Client: My target is a bacterial DUF5678 domain-containing protein: MEKVTHINDFIQSLPRIVQKKIWKVIDENGTVVQGVSATDNRKSTAQKYIDEKYPNRVLKLTFSHFGDLITIPR

The starting binder is a nanobody: QVQLVESGGGLVQVGGSLRLSCVVSGSTFSDAIVGWYRQAPGKRREMVADINSNGLTAYAGSVKGRFTISRDNAKKTSYLQMNNVKPEDTGVYYCRLLDERDYWGQGTQVTVSS

Backbone model:
């Protein structure tokens, strides 16, 4: 039990290598406005950026595709 | 797990009013966009209203001026106030939570009678 905990702690300290997520930004008519990504690979981070960039529009994110490999913290 | 439960549907007379509720559990809610959609028999599900995390709203043209979407982040609840209802408003109304994943409720039936 104790040695498994120590190994798990070490693994949890390593950064993650993942594919970057790219979202399409969609208006109320379903028209693509732009693509977007976030350095932490979180949709909420990307959504916040879009809300700030377009403060008078309700724009939605739909997953589009994976991009290049990136490193994020665990 | 994230769950969305719609309520408030039922039979309503033409020109009447009805308020739908969507209670969300298992999500922080406050960062998500909430949407209301509807589907009549034989038709595609269509957007009715959206509200983002800042409270900004958007409406389908067919309901603008008659329906109002709102949210209460403390209760993790969205409301759709339906006023001056018309026969074409009949359908199953779905709550949608646009969070990290896309979540849907089971739907609540609204039937507008003459």
């Amino acid at each position: 039990m104790e040695k498994v905990t120590h190994i798990n702690d070490f693994i949890q300290s390593l950064p993650r290598i993942v594919q970057k997520k790219i979202w399409k930004v969609i208006d109320e008519n379903g028209t693509v406005v732009q693509g977007v990504s976030a350095t932490d690979n979180r949709k909420s981070t990307a959504q916040k950026y879009i809300d700030e960039k377009y403060p008078n529009r309700v724009l939605k994110l739909t997953f589009s595709h994976f991009g290049d490999l990136i490193t994020i913290p665990r | 797990q994230v769950q969305l439960v719609e309520s408030g549907g039922g039979l309503v007379q033409v020109g009447g009013s009805l308020r739908l509720s969507c209670v969300v559990s298992g999500s922080t809610f406050s960062d998500a966009i909430v949407g209301w959609y509807r589907q009549a028999p034989g038709k595609r599900r269509e957007m009715v209203a959206d509200i983002n995390s800042n409270g900004l709203t958007a409406y389908a043209g067919s309901v603008k001026g008659r329906f109002t979407i709102s949210r209460d982040n403390a209760k993790k609840t969205s409301y759709l106030q339906m006023n001056n209802v018309k026969p074409e408003d009949t359908g199953v109304y779905y709550c949608r939570l646009l969070d990290e994943r896309d979540y849907w409720g089971q739907g609540t039936q609204v039937t507008v009678s003459s």

How does it sit?

Consultant: Nothing here has been made or tested; structures and outcomes alike are computed. Numbering is sequential along each chain, without an antibody scheme.

Target K60 forms a salt bridge with binder D50 and a hydrogen bond with framework Y37. Binder I33 and L98 flank that lysine, while R96 brings a like charge close. Binder I33, L56 and A58 cover target V58, and in CDR3, D99 and E100 reach the target helix carrying K43 and S44.

Client: Do D50Q and R96Y give better affinity?

Consultant: No, predicted affinity is far poorer. Removing binder R96 should ease repulsion, but neutral glutamine cannot keep the salt bridge to target K60. That loss may dominate, though the variant cannot be placed reliably.

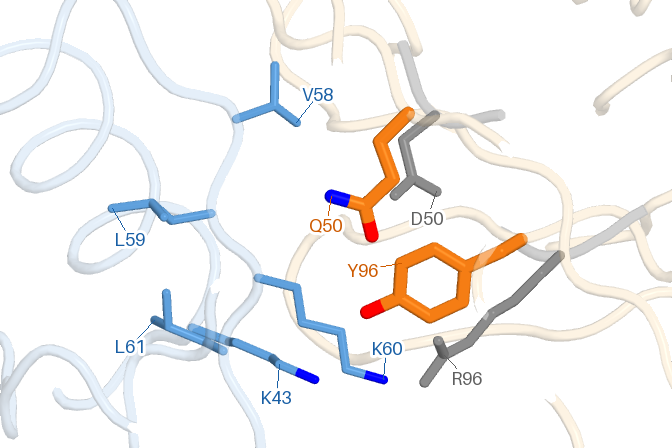
Binder D50Q and R96Y near target V58 and K60, with old side chains gray, new ones orange and target residues blue. Throughout, dashed lines are the polar contacts of just the one model drawn; the discussion ignores those that don't recur across predictions.

Client: If the running best acquires L56K and L98Y, which way does binding move?

Consultant: Sharply downward, the prediction says. Binder L56 lies along target N56, R57 and V58, and L98 against target K60. Added charge and bulk may spoil these fits, but the new contacts are uncertain.

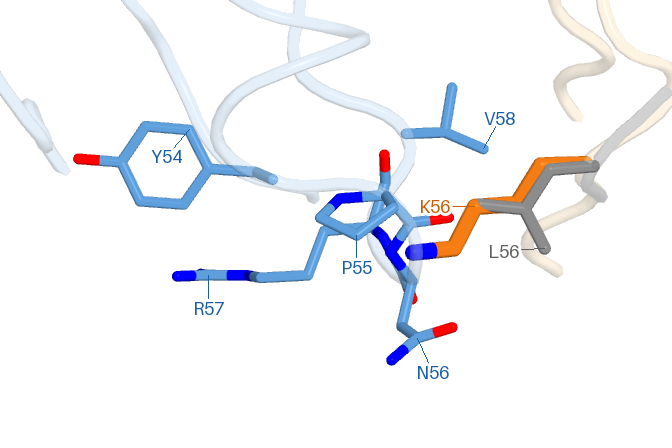
Binder L56K, overlaid on the earlier pose, beside target N56, R57 and V58.

Client: Are I33F and R96K likely to be harmful?

Consultant: Yes, predicted to be very harmful, with no dependable placement. Phenylalanine may crowd the space isoleucine fills between target V58 and K60, while lysine retains the positive charge near K60.

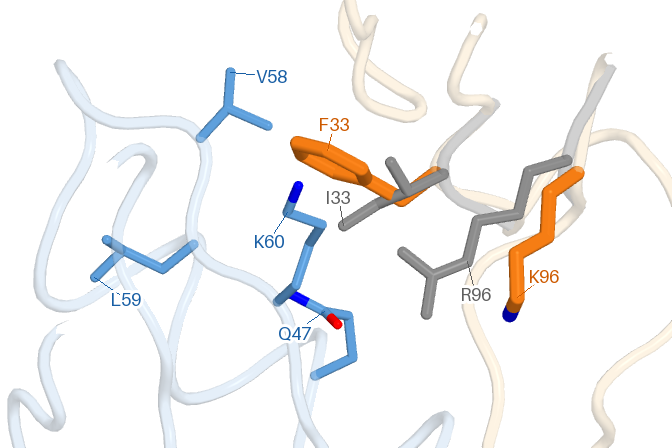
Binder I33F and R96K, overlaid on the earlier pose, near target V58 and K60.

Client: Do T57L and L98Q help or hurt?

Consultant: They hurt predicted binding badly, leaving the pose unresolved. Binder T57 only grazes target V58, so I suspect the polar glutamine, which replaces leucine's nonpolar contact with target K60. This step cannot separate the two.

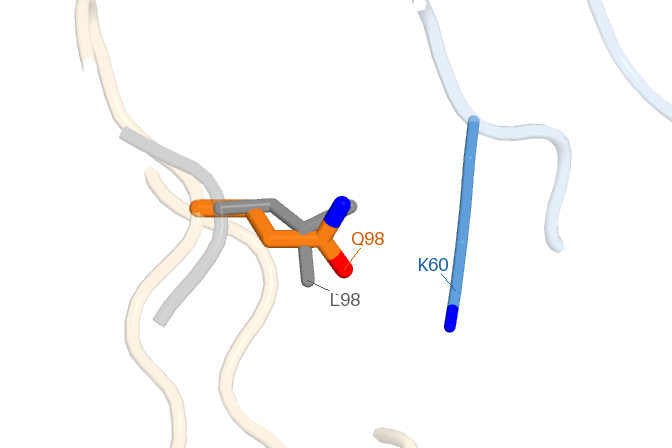
Binder L98Q beside target K60.

Client: Suppose I introduce I33N and L98V. What happens?

Consultant: Predicted binding decreases greatly, and no clear arrangement emerges. Both original residues rest against target K60, and I33 also meets target V58. Polar asparagine and shorter valine plausibly cover that patch less well.

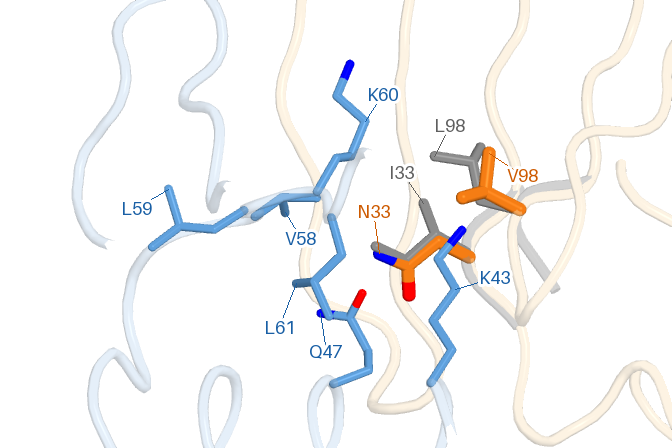
Binder I33N and L98V, overlaid on the earlier pose, near target V58 and K60.

Client: Is the variant with L98Y and E100Q the better binder?

Consultant: No, predicted far worse, with uncertain geometry. Tyrosine may be too bulky beside target K60. Binder E100 hydrogen-bonds to the backbone of target K43 and S44, where a neutral amide may serve less well.

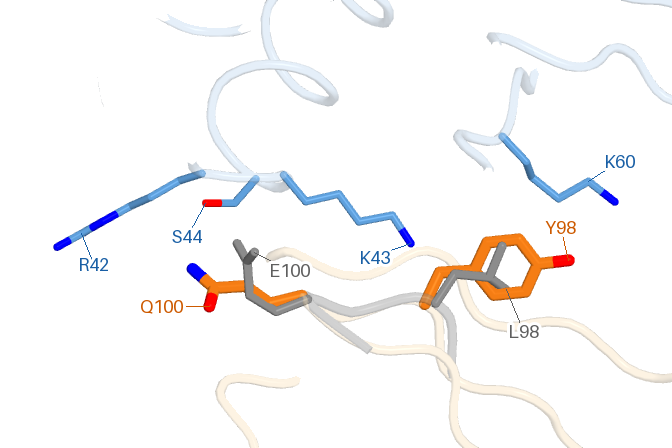
Binder L98Y and E100Q, overlaid on the earlier pose, near target K43, S44 and K60.

Client: Do L56V and E100D give better affinity than the running best has?

Consultant: Yes, better predicted affinity, and both carry forward. Valine keeps leucine's contacts with target N56, R57 and V58, while the shorter aspartate loses the backbone hydrogen bonds and merely brushes target K43 and S44. Binder D50 and N52 now meet target V58, so smaller side chains may let CDR2 settle closer.

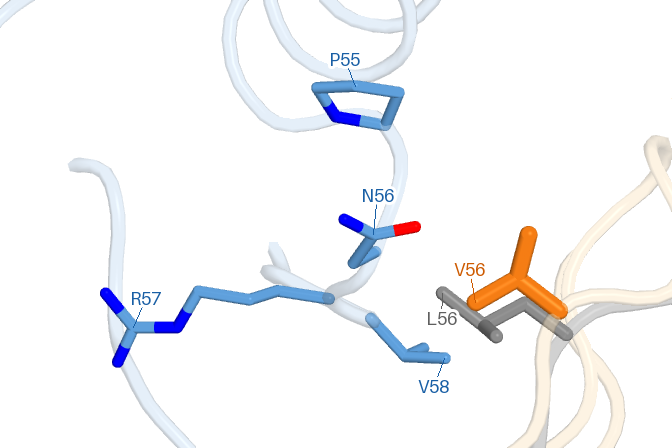
Binder L56V beside target N56, R57 and V58.

Client: If the running best acquires D50N and R96K, where does binding go?

Consultant: Steeply downward in the prediction, without a trustworthy pose. Asparagine has roughly aspartate's shape but no charge to pair with target K60, and lysine keeps a positive charge nearby. This suggests the salt bridge matters.

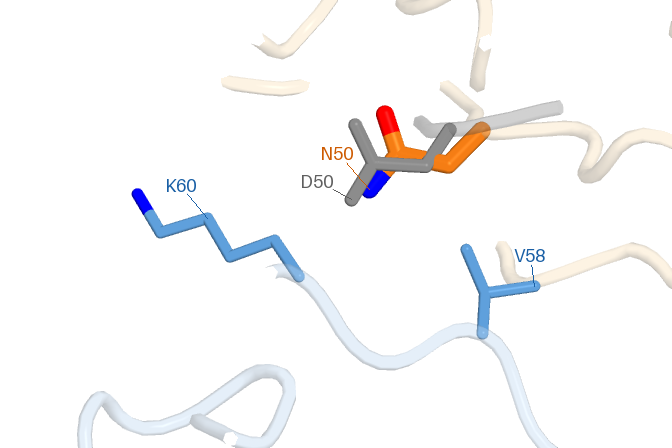
Binder D50N beside target V58 and K60.

Client: Are D50L and L98Y likely to be harmful?

Consultant: Yes, the predicted harm is large. Both mutations alter the surroundings of target K60, removing its charge partner and enlarging a neighbor. Where the new side chains would sit is unclear.

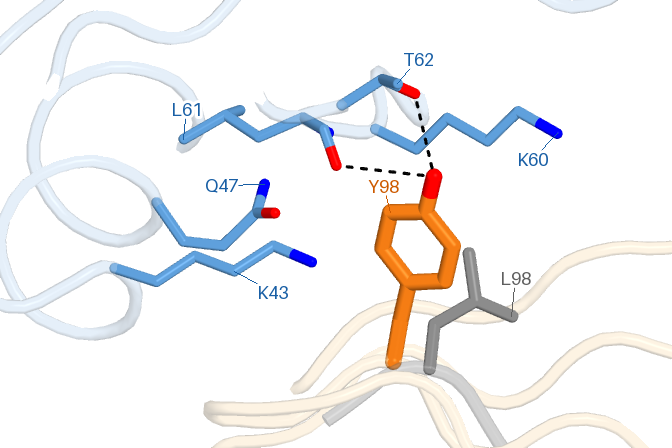
Binder L98Y near target K43, Q47 and K60.

Client: Do I33M and D100E help or hurt?

Consultant: Neither; predicted binding is about equal, so the running best stays. Methionine touches target K60 as well as V58, and glutamate regains the backbone hydrogen bonds to target K43 and S44. However, binder D50 and N52 lose their contact with target V58, which may cancel those gains.

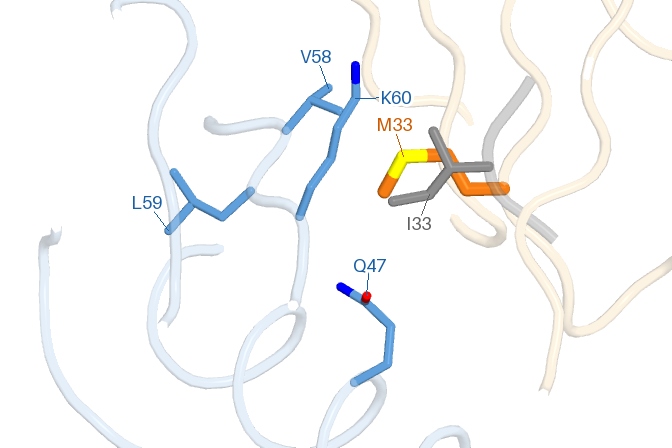
Binder I33M near target V58 and K60.

Client: What happens if I introduce N54Q and A58N?

Consultant: Predicted binding decreases steeply, and the placement becomes doubtful. Binder N54 hardly reaches target D51, but binder A58 sits against target V58, where a larger, polar side chain probably fits poorly.

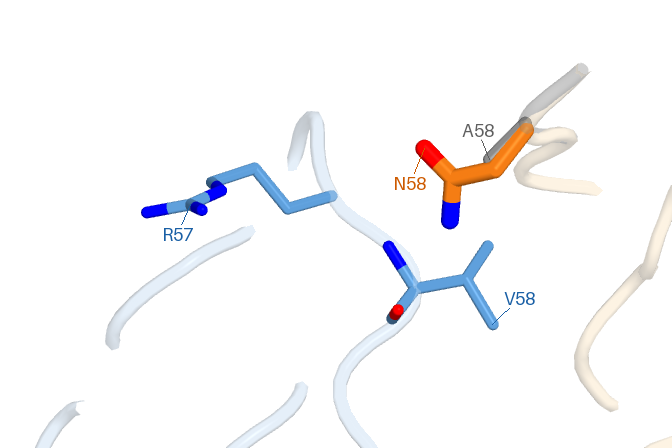
Binder A58N, overlaid on the earlier pose, beside target R57 and V58.

Client: Is the variant with V56Y and D99T the better binder?

Consultant: No, predicted far worse. Binder V56 lines the target loop from N56 to V58, and binder D99 has a backbone hydrogen bond with target K43. Either site could be disturbed; without a reliable pose, the contacts do not settle it.

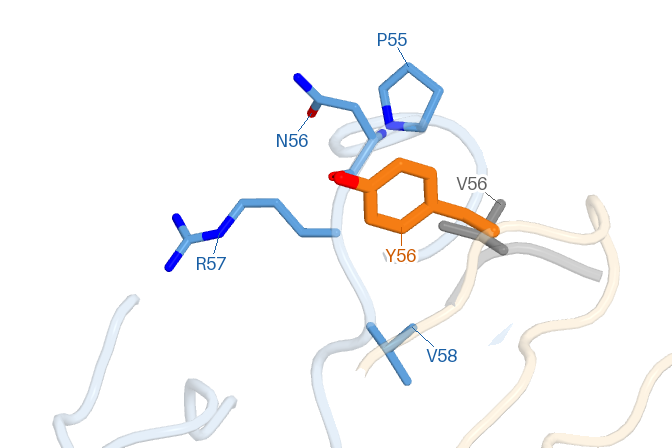
Binder V56Y near target P55, N56, R57 and V58.

Client: Do S53G and R101E give better affinity?

Consultant: Yes, predicted affinity improves, and both join the running best. Binder position 53 skims target D51 before and after, and position 101 makes no lasting contact either way. Binder N52 gains contact with target D51. Glycine may let CDR2 adjust, and glutamate may suit this lysine- and arginine-rich site, but neither effect is isolated.

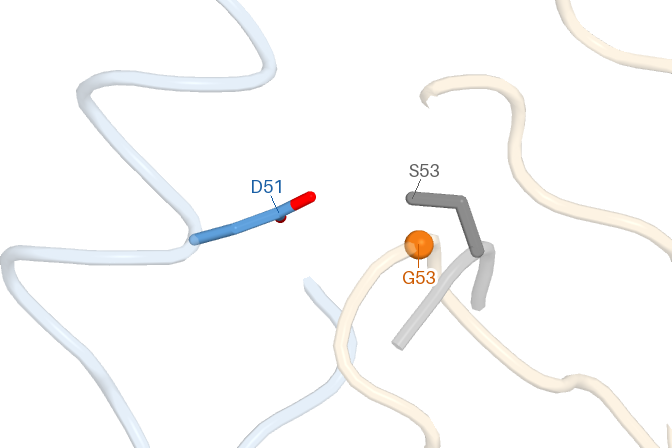
Binder S53G near target D51.

Client: If the running best acquires N54P and V56Y, which way does binding move?

Consultant: Upward, by prediction, and both are kept. Proline rests against target D51, which asparagine only grazed. Tyrosine trades valine's contacts with target R57 and V58 for P55, retaining N56. New hydrogen bonds link binder N52 to the target R57 backbone and binder D100 to target S44.

V56Y also appears in the much poorer variant with D99T, so context seems to matter: G53 and P54 may accommodate the ring, or D99T may explain that loss.

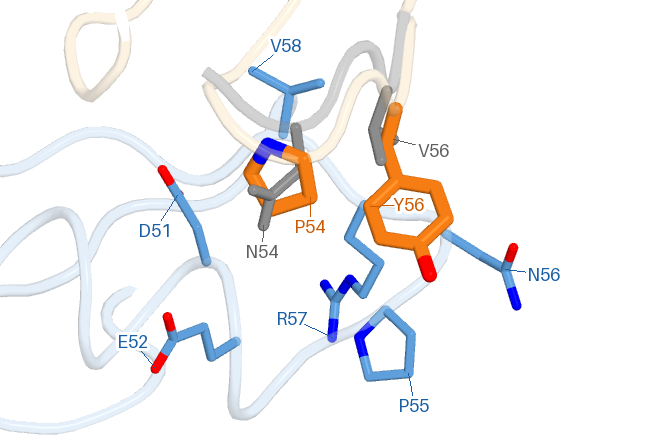
Binder N54P and V56Y near target D51, P55 and N56.

Client: Are I33A and D50V likely to be harmful?

Consultant: Yes, predicted binding falls a long way, with no settled pose. Alanine trims the side chain touching target Q47 and V58, and valine cannot form a salt bridge with target K60. Both may contribute.

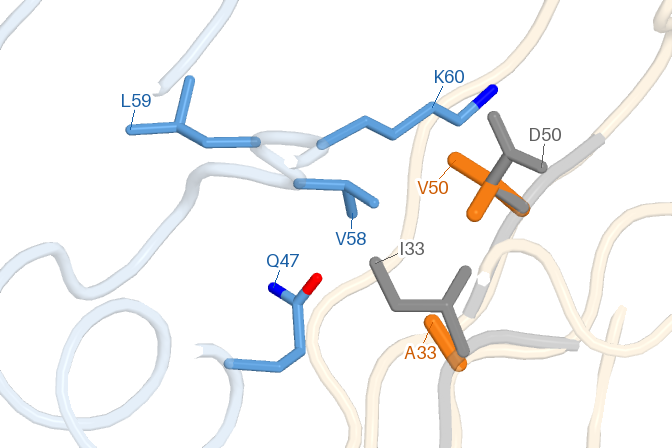
Binder I33A and D50V, overlaid on the earlier pose, near target Q47, V58 and K60.

Client: Do A58L and D100T help or hurt?

Consultant: They hurt predicted binding severely, and the new contacts are unresolved. Leucine may overfill alanine's space against target V58. Binder D100 by now has a salt bridge with target R42 and hydrogen bonds to S44, a network threonine is unlikely to reproduce.

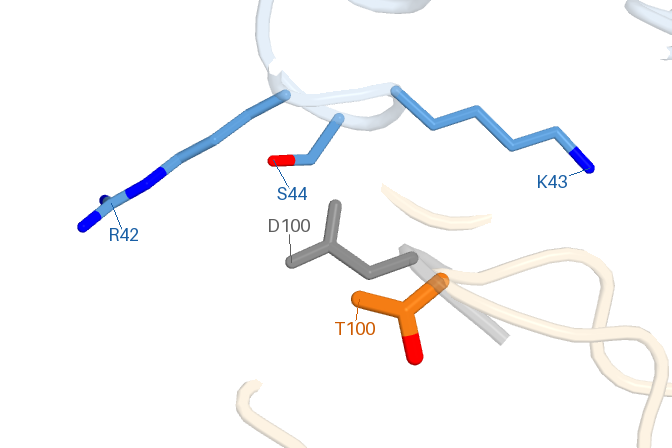
Binder D100T near target R42, K43 and S44.

Client: Which design is best overall?

Consultant: The one carrying S53G, N54P, L56Y, E100D and R101E relative to the start: QVQLVESGGGLVQVGGSLRLSCVVSGSTFSDAIVGWYRQAPGKRREMVADINGPGYTAYAGSVKGRFTISRDNAKKTSYLQMNNVKPEDTGVYYCRLLDDEDYWGQGTQVTVSS

It is predicted to bind far better than the starting design, with moderate confidence in its interface.

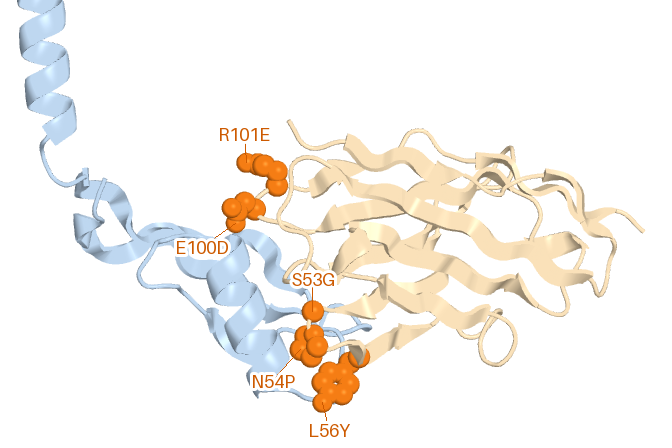
The final complex, with the target pale blue, the binder pale orange and the mutated side chains as orange spheres.

Client: What does this target want from a binder?

Consultant: The predictions favor an acidic D50 facing target K60, supported by binder Y37's hydrogen bond and an aliphatic L98. Around target V58, they favor a nonaromatic hydrophobic residue at binder position 33 and a small A58. In CDR2, the combination of G53, P54 and Y56, alongside N52, suits the target stretch from D51 to R57. An acid at binder position 100 suits target R42 and S44.

They disfavor variants that neutralize binder positions 50 or 100, replace L98, enlarge A58, or make position 33 aromatic, polar or tiny. Every step pairs two mutations, so these preferences for single positions remain inferences.